A glutamate on a helix of the target, a DUF86 domain-containing protein, lies against both the loops and the framework of a starting nanobody. All structures and binding outcomes here are computed predictions, and none comes from an assay.

Target: MSKKGREITDYLNDILGSINDVKEFVSGMTYDAFAADKKTVNAVIRSLEVLGEATKHVPASFRNRHPNIPWNKMAGMRDVLIHDYMGVDLKTVWKVAQERLPEIKPLVEGVVSEKGNE

Starting nanobody: QVQLVESGGGLVQAGASLRLSCAASGSISEEDILLIGWYRQAPGKQRELVAAIIPRPPSTNYADSVKGRFTISRDRAKNMVYLQMNSLKPEDTAVYYCNFLTEESWDADDSWGQGTQVTVSS

A model of the two together, with the target as the first chain:
């Protein structure tokens, strides 16, 4: 997949796609089921990393026009995920998946609509 | 440190209306607010966002299950947030919470109020 010719809306749609994937992956799960399901945990972590990388590709000028989106937290997703010395903080991953992503989804959808991506 | 007190819940029949209120107090800068939301949690389920005010640019957003029936509003002078709930269904039965999302609350536990119970009988 070539980076040449990619538009801001492509990165914004990658962010939304990652949010939607995480929602699907954890759908109907409890925390205990999630924490015991290594495949789902890894899929969620990967999707959050994709979200972070896509966010880094959104130009600073665009991010500055939309200060109500937590761009720095989204771009630093790896730091959000790692909370102990040996690995991933599953409680934090779960909180992000269950609470933070649904809150930022409408914020990102709003800027996609302004760009006329549809 | 925002303190939240929800009120206005109760037991109603399907098709009725309720208006929930959220009194917010404590120190929160207007510039720090990313989203103001009403959430609900039914027994055995995760808390879900049902209605949101986005301050910049000003807009509202609703879960598909409540679109056209619920309206979120805010009185900044009184530091109050409201949820008008019309055409209530048994599926709307839950404890309802309000909350203010800031960038600083991203990786910390949110400060939730006690919530207000809404029960819709068939």
């Amino acid at each position: 997949m070539s980076k040449k010719g990619r538009e801001i809306t492509d990165y914004l749609n990658d962010i939304l796609g990652s949010i939607n994937d995480v929602k699907e992956f954890v759908s109907g799960m409890t925390y205990d089921a999630f924490a015991a399901d290594k495949k789902t945990v890894n899929a969620v972590i990967r999707s959050l990393e994709v979200l972070g990388e896509a966010t880094k590709h959104v130009p600073a000028s665009f991010r500055n026009r939309h200060p109500n989106i937590p761009w720095n937290k989204m771009a630093g997703m790896r730091d959000v995920l790692i909370h102990d010395y040996m690995g991933v903080d599953l409680k934090t991953v779960w909180k992000v998946a269950q609470e933070r992503l649904p809150e930022i989804k409408p914020l990102v959808e709003g800027v996609v609509s302004e760009k006329g991506n549809e | 440190q925002v303190q939240l007190v929800e009120s206005g819940g109760g037991l109603v029949q399907a098709g009725a209306s309720l208006r929930l209120s959220c009194a917010a107090s404590g120190s929160i800068s207007e510039e720090d607010i990313l989203l103001i939301g009403w959430y609900r949690q039914a027994p055995g389920k995760q808390r879900e966002l049902v209605a949101a005010i986005i301050p910049r640019p000003p807009s509202t957003n609703y879960a598909d299950s409540v679109k056209g029936r619920f309206t979120i509003s805010r009185d900044r002078a009184k530091n109050m947030v409201y949820l008008q709930m019309n055409s209530l269904k048994p599926e709307d039965t839950a404890v309802y919470y309000c909350n203010f999302l800031t960038e600083e609350s991203w990786d910390a536990d949110d400060s939730w109020g006690q919530g207000t119970q809404v029960t819709v009988s068939s």

Numbering runs sequentially along each chain, with no antibody scheme. That glutamate is target Glu103, and the binder has a Glu103 of its own. Each step changes the binder and is compared with the template, the best design so far.

Q: Could E103Q, in CDR3, weaken the interaction with the target?

A: Unlikely; predicted binding stays similar, and the template stands. The binder's glutamate rests against target Lys73, whereas glutamine lies against target Pro70. The negative charge seems dispensable.

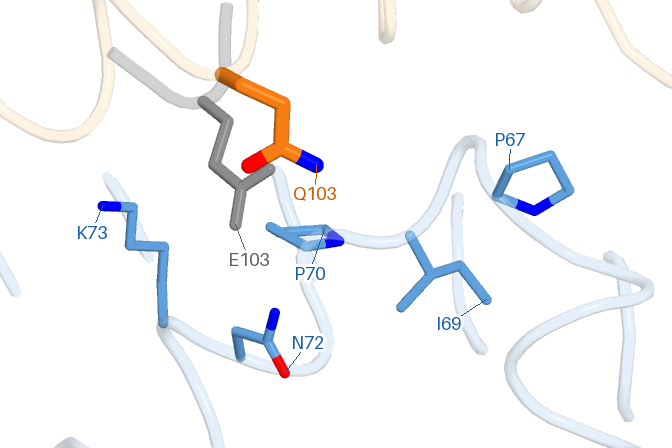
E103Q near target Pro70 and Lys73, with the old side chain gray, the new one orange and target residues blue. The close-ups each come from a single predicted structure, whose polar contacts are dashed; only those that persist from model to model count as bonds in the text.

Q: Is I54V, in CDR2, likely to strengthen binding?

A: Yes, it is predicted to, and this becomes the template. Valine keeps isoleucine's contacts with target Pro106 and Leu107, while binder Leu49 reaches target Glu103 and binder Asn61 hydrogen-bonds to target Glu109. Binder Asp110 loses its salt bridge to target Arg100, but also its unfavorable closeness to target Glu99. The smaller side chain may let the surfaces settle together.

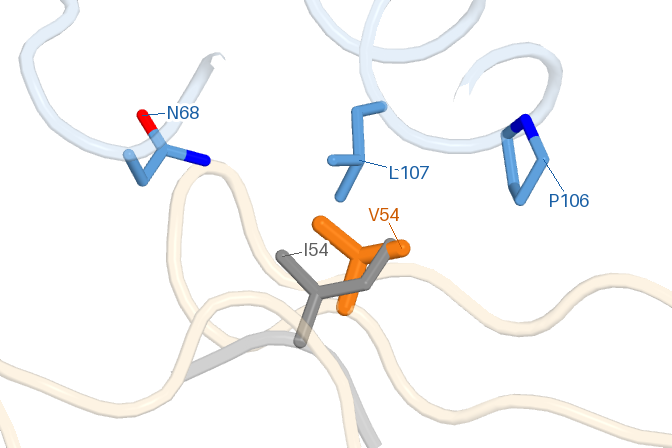
I54V beside target Pro106 and Leu107.

Q: What consequence do L101I, E103D and D107Q, all in CDR3, have for binding?

A: Predicted binding becomes much weaker. Isoleucine still touches target Glu103, and the salt bridge to target Lys73 passes from binder position 107 to the new Asp103. Binder Trp106 loses its backbone hydrogen bond to target Arg100, but no single change can be blamed.

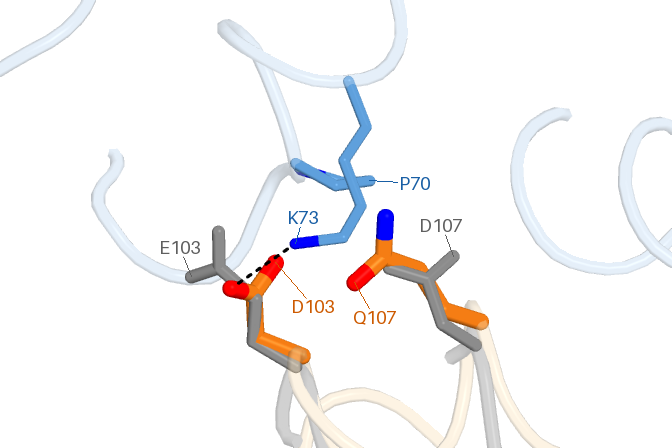
E103D and D107Q near target Pro70 and Lys73.

Q: Does L35K, in CDR1, give the target a stronger partner?

A: No, a far weaker one in the prediction, with no reliable placement on the target. Leucine only grazes target Glu103, Pro106 and Leu107. Lysine might seem suited to that glutamate, but this partly nonpolar spot may demand leucine's shape.

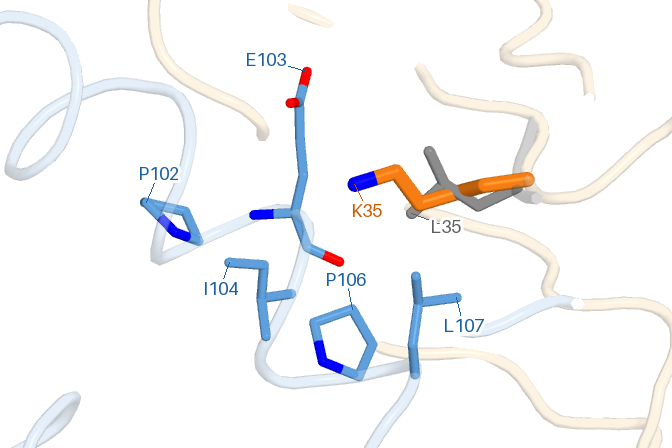
L35K, laid onto the template's pose, near target Glu103, Pro106 and Leu107.

Q: Could V54M weaken the interaction?

A: Yes, it is predicted to weaken it greatly. Methionine meets target Pro106 and Leu107 as valine does, but binder Asp109 loses its salt bridge to target Lys95. Since valine also outperforms isoleucine, room here is probably limited.

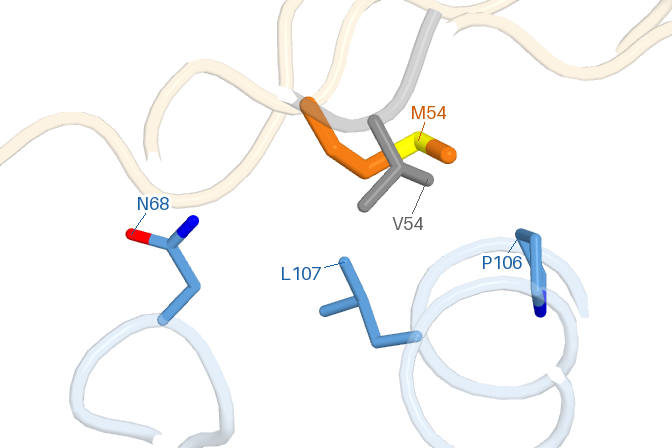
V54M beside target Pro106 and Leu107.

Q: Is W106K, in CDR3, likely to strengthen binding?

A: No, it probably weakens it. Tryptophan spreads across target Pro70, Lys73, Arg100 and Ile104, with a backbone hydrogen bond to that arginine. Lysine merely brushes target Lys73, so the loss of broad nonpolar cover is a plausible cause.

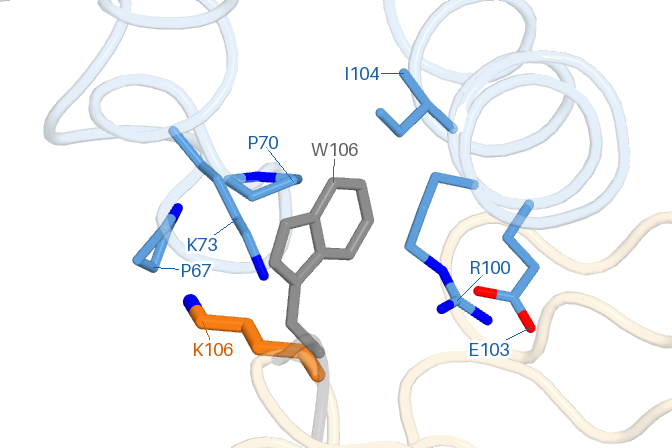
W106K among target Pro70, Lys73, Arg100 and Ile104.

Q: What do L35T, L101T and E103L together do to binding?

A: It is predicted to become far weaker, and the model finds no convincing pose. Both leucines near target Glu103 become small and polar, while the glutamate against target Lys73 turns nonpolar. Their effects cannot be separated.

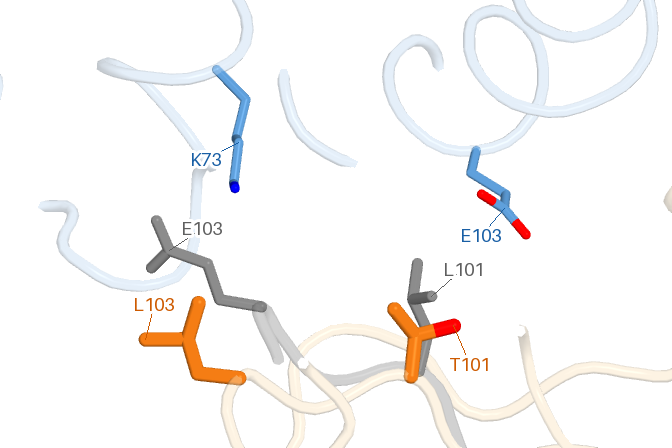
E103L and L101T, laid onto the template's pose, near target Lys73 and Glu103.

Q: Does L101P make a stronger partner?

A: No, an equivalent one by prediction, so the template stays. Proline touches target Glu103 as leucine does. Binder Ile33 gains a backbone hydrogen bond to target Asn68 while binder Asn61 loses its bond to target Glu109, perhaps an even trade.

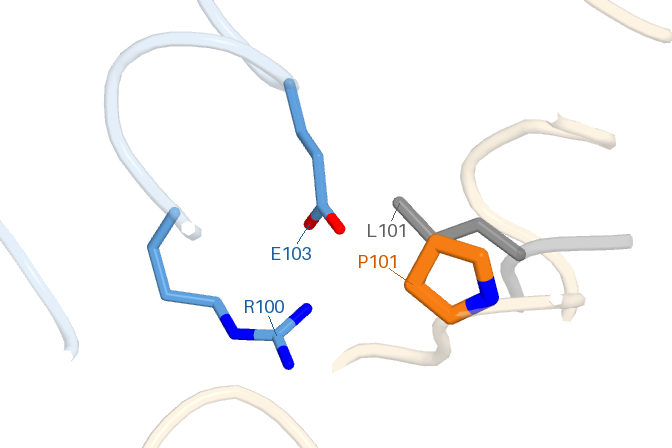
L101P near target Arg100 and Glu103.

Q: Could L35I weaken the interaction?

A: Yes, and the predicted loss is large. Isoleucine touches target Glu103 more firmly than leucine, yet binder Val54 leaves target Pro106, and the bonds to target Glu109 and Lys95 disappear. Branching nearer the backbone may disturb the surrounding fit.

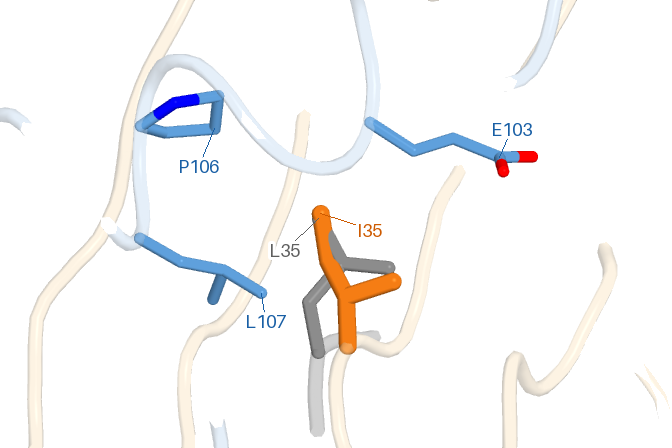
L35I beside target Glu103, Pro106 and Leu107.

Q: Are V54I and P57R in CDR2, with D107T in CDR3, likely to strengthen binding?

A: No, they probably weaken it. Arginine keeps proline's contact with target Gly110 and hydrogen-bonds to the backbone of target Leu107. Threonine trades the salt bridge with target Lys73 for contact with target Val80. Isoleucine retains valine's partners but undoes an earlier gain, which may explain part of the loss.

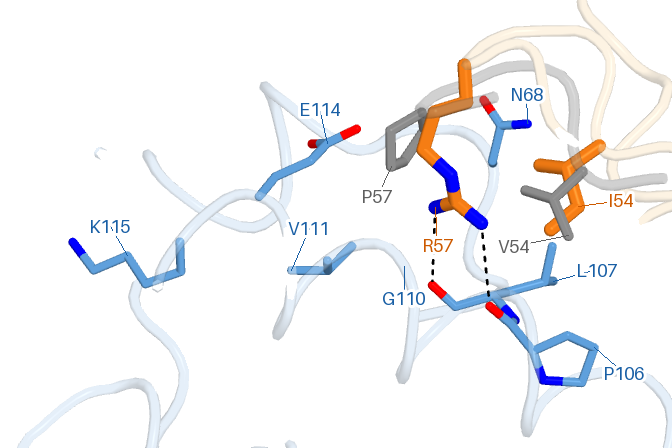
P57R and V54I near target Pro106, Leu107 and Gly110.

Q: What follows from combining L35I, V54S and the CDR3 change A108F?

A: Computed binding becomes much weaker, and the pose shifts. Isoleucine presses on target Glu103 and Leu107, serine leaves target Pro106 and Leu107 for Asn68, and phenylalanine only skims target Lys95 and Arg100. L35I is costly alone, so the other two cannot be judged.

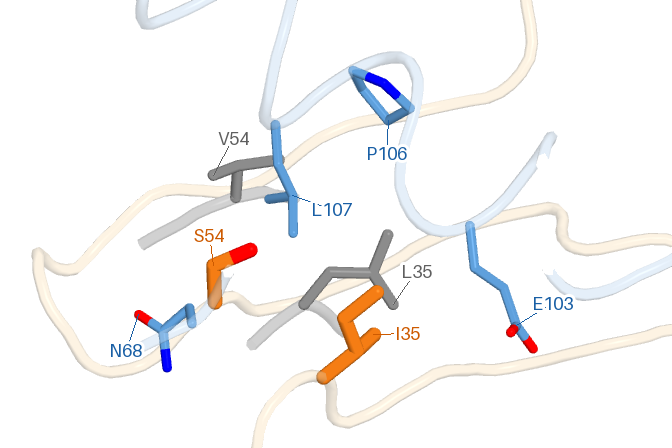
L35I and V54S near target Asn68, Glu103, Pro106 and Leu107.

Q: Does D107Q alone give the target a stronger partner?

A: No, the modelled partner is equivalent, and the template holds. Glutamine stays against target Lys73 without the salt bridge, while binder Trp106 gains a hydrogen bond to target Glu103. That charge pair appears replaceable.

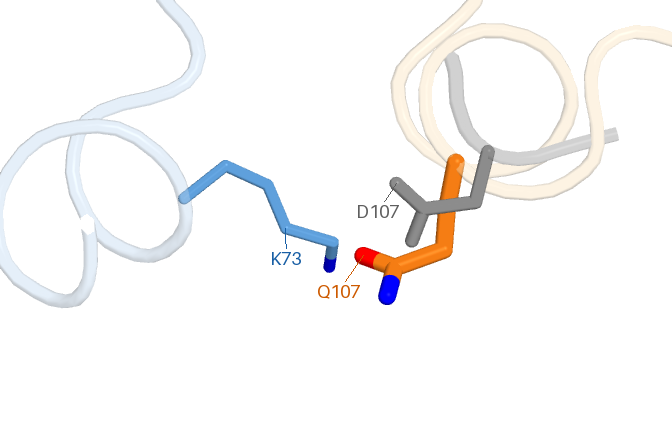
D107Q beside target Lys73.

Q: Could L34N, in CDR1, weaken the interaction?

A: Yes, it likely does. Asparagine keeps leucine's contact with target Asn68 and adds a hydrogen bond to its backbone, while binder Leu49 loses target Glu103. The new bond may not repay the loss of nonpolar bulk.

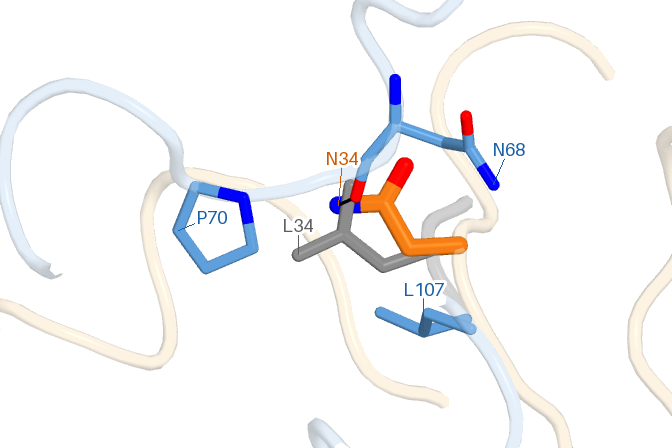
L34N near target Asn68, Pro70 and Leu107.

Q: Is L101F likely to strengthen binding?

A: Yes, it is expected to, and it becomes the template. Leucine touches target Glu103, whereas phenylalanine also reaches target Arg100 and Ile104. Binder Trp106 gains target Met77, though it loses its backbone bond to target Arg100. The ring probably fills space that leucine and proline leave open.

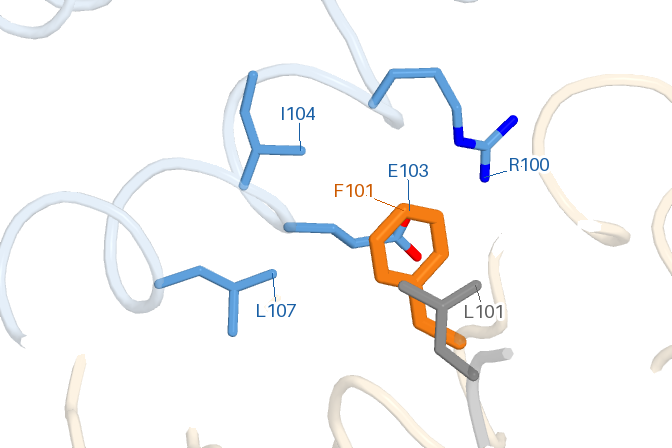
L101F against target Arg100, Glu103 and Ile104.

Q: What consequence does E103Q have on this template?

A: Essentially none; predicted binding is unchanged, and the change is not kept. Glutamine gives up glutamate's contacts with target Pro70 and Lys73 for a hydrogen bond to the backbone of target Pro67, apparently a fair exchange.

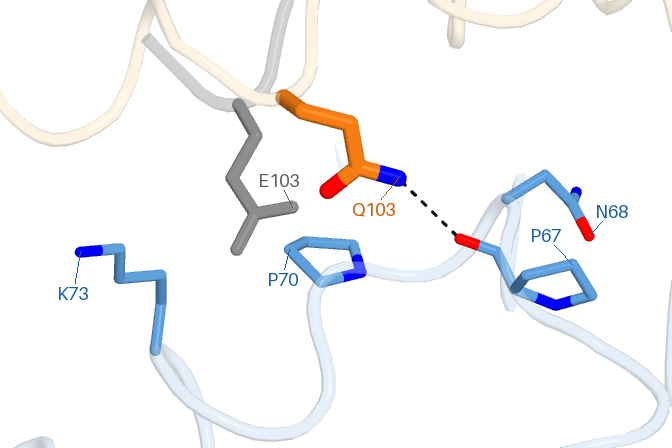
E103Q near target Pro67, Pro70 and Lys73.

Q: Does W106N make a stronger partner?

A: No, a weaker one in the prediction. Tryptophan covers target Pro70, Lys73, Met77, Arg100 and Ile104, while asparagine only grazes target Lys95 and Arg100. Binder Asp107 also loses its salt bridge to target Lys73. As with lysine, uncovering this patch seems costly.

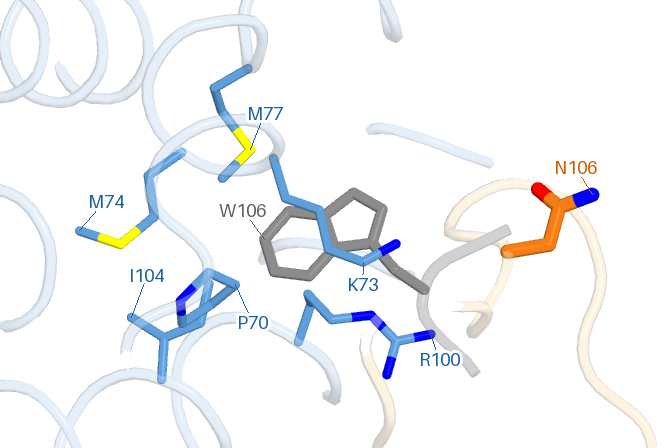
W106N among target Pro70, Lys73, Met77, Arg100 and Ile104.

Q: Could L34Y, E103Q and W106N together weaken the interaction?

A: Unlikely; they are predicted to strengthen it, and all three enter the template. Tyrosine extends leucine's contacts from target Asn68 and Pro70 to Ile69 and Leu107. Glutamine makes a backbone hydrogen bond with target Lys73, and asparagine hardly reaches target Arg100. Binder Phe101 now meets target Pro70, and the framework engages: binder Gln46 hydrogen-bonds to target Trp94, and binder Arg47 pairs with target Glu99.

Alone, E103Q is neutral and W106N unfavorable, so the rings at 34 and 101 may be compensating for tryptophan. L34Y is never tested alone, however, and the credit belongs to the combination.

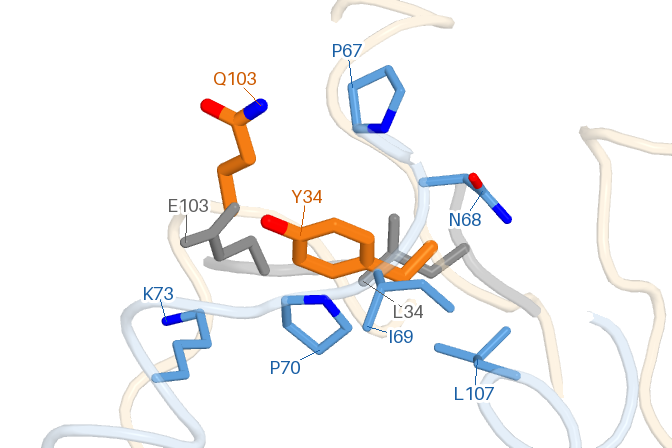
L34Y and E103Q near target Asn68, Ile69, Pro70, Lys73 and Leu107.

Q: Is Y34D likely to strengthen binding?

A: No, predicted binding falls sharply, and no dependable pose emerges. Tyrosine's cover of target Asn68, Ile69, Pro70 and Leu107 gives way to a short, charged side chain. As with asparagine, this largely nonpolar patch seems poorly served by a small polar residue.

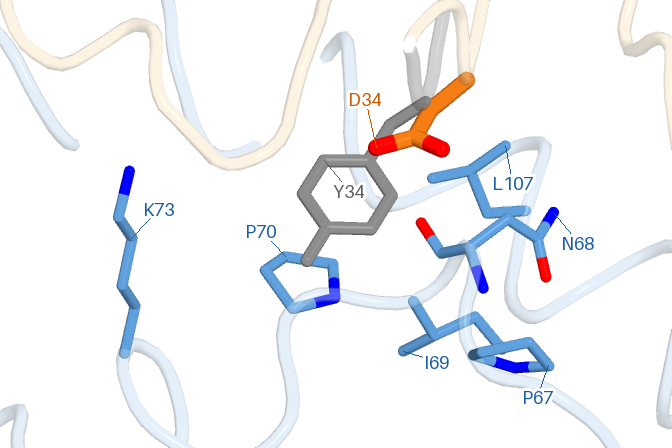
Y34D near target Asn68, Ile69, Pro70 and Leu107.

The best design overall carries L34Y, I54V, L101F, E103Q and W106N. It is predicted to bind far better than the start, with a confidently modelled interface.

Final nanobody: QVQLVESGGGLVQAGASLRLSCAASGSISEEDIYLIGWYRQAPGKQRELVAAIVPRPPSTNYADSVKGRFTISRDRAKNMVYLQMNSLKPEDTAVYYCNFFTQESNDADDSWGQGTQVTVSS

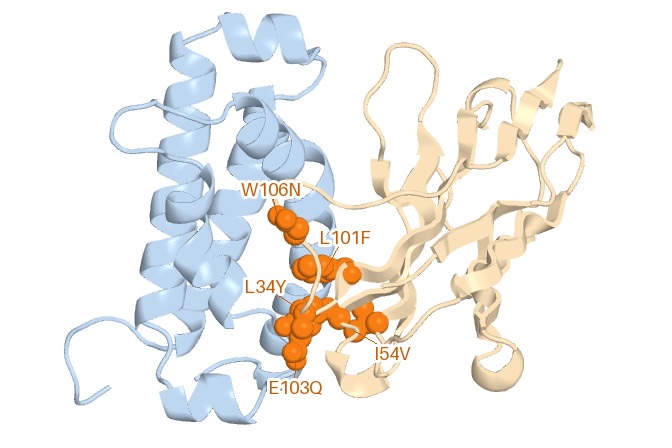
The final complex, with the target pale blue, the binder pale orange and side chains that differ from the start as orange spheres.

The predictions favor aromatic cover between the target's loop and helices: tyrosine at binder 34 over target Asn68 to Pro70 and Leu107, and phenylalanine at binder 101 over target Pro70, Lys73, Arg100, Glu103 and Ile104. They favor compact valine at binder 54, beside target Leu107, and leucine at 35. Target Glu103 is held by binder Leu35, Leu49 and a hydrogen bond from Tyr39. Around this core, binder Arg47 pairs with target Glu99, and binder Asp107 and Asp110 with target Arg100, while single swaps to glutamine at binder 103 or 107 make little difference.

They disfavor small polar residues at binder 34, lysine or isoleucine at 35, and longer side chains at 54. Giving up binder Trp106 is favored only in the combination with Tyr34 and Gln103, on a template that already carries Phe101.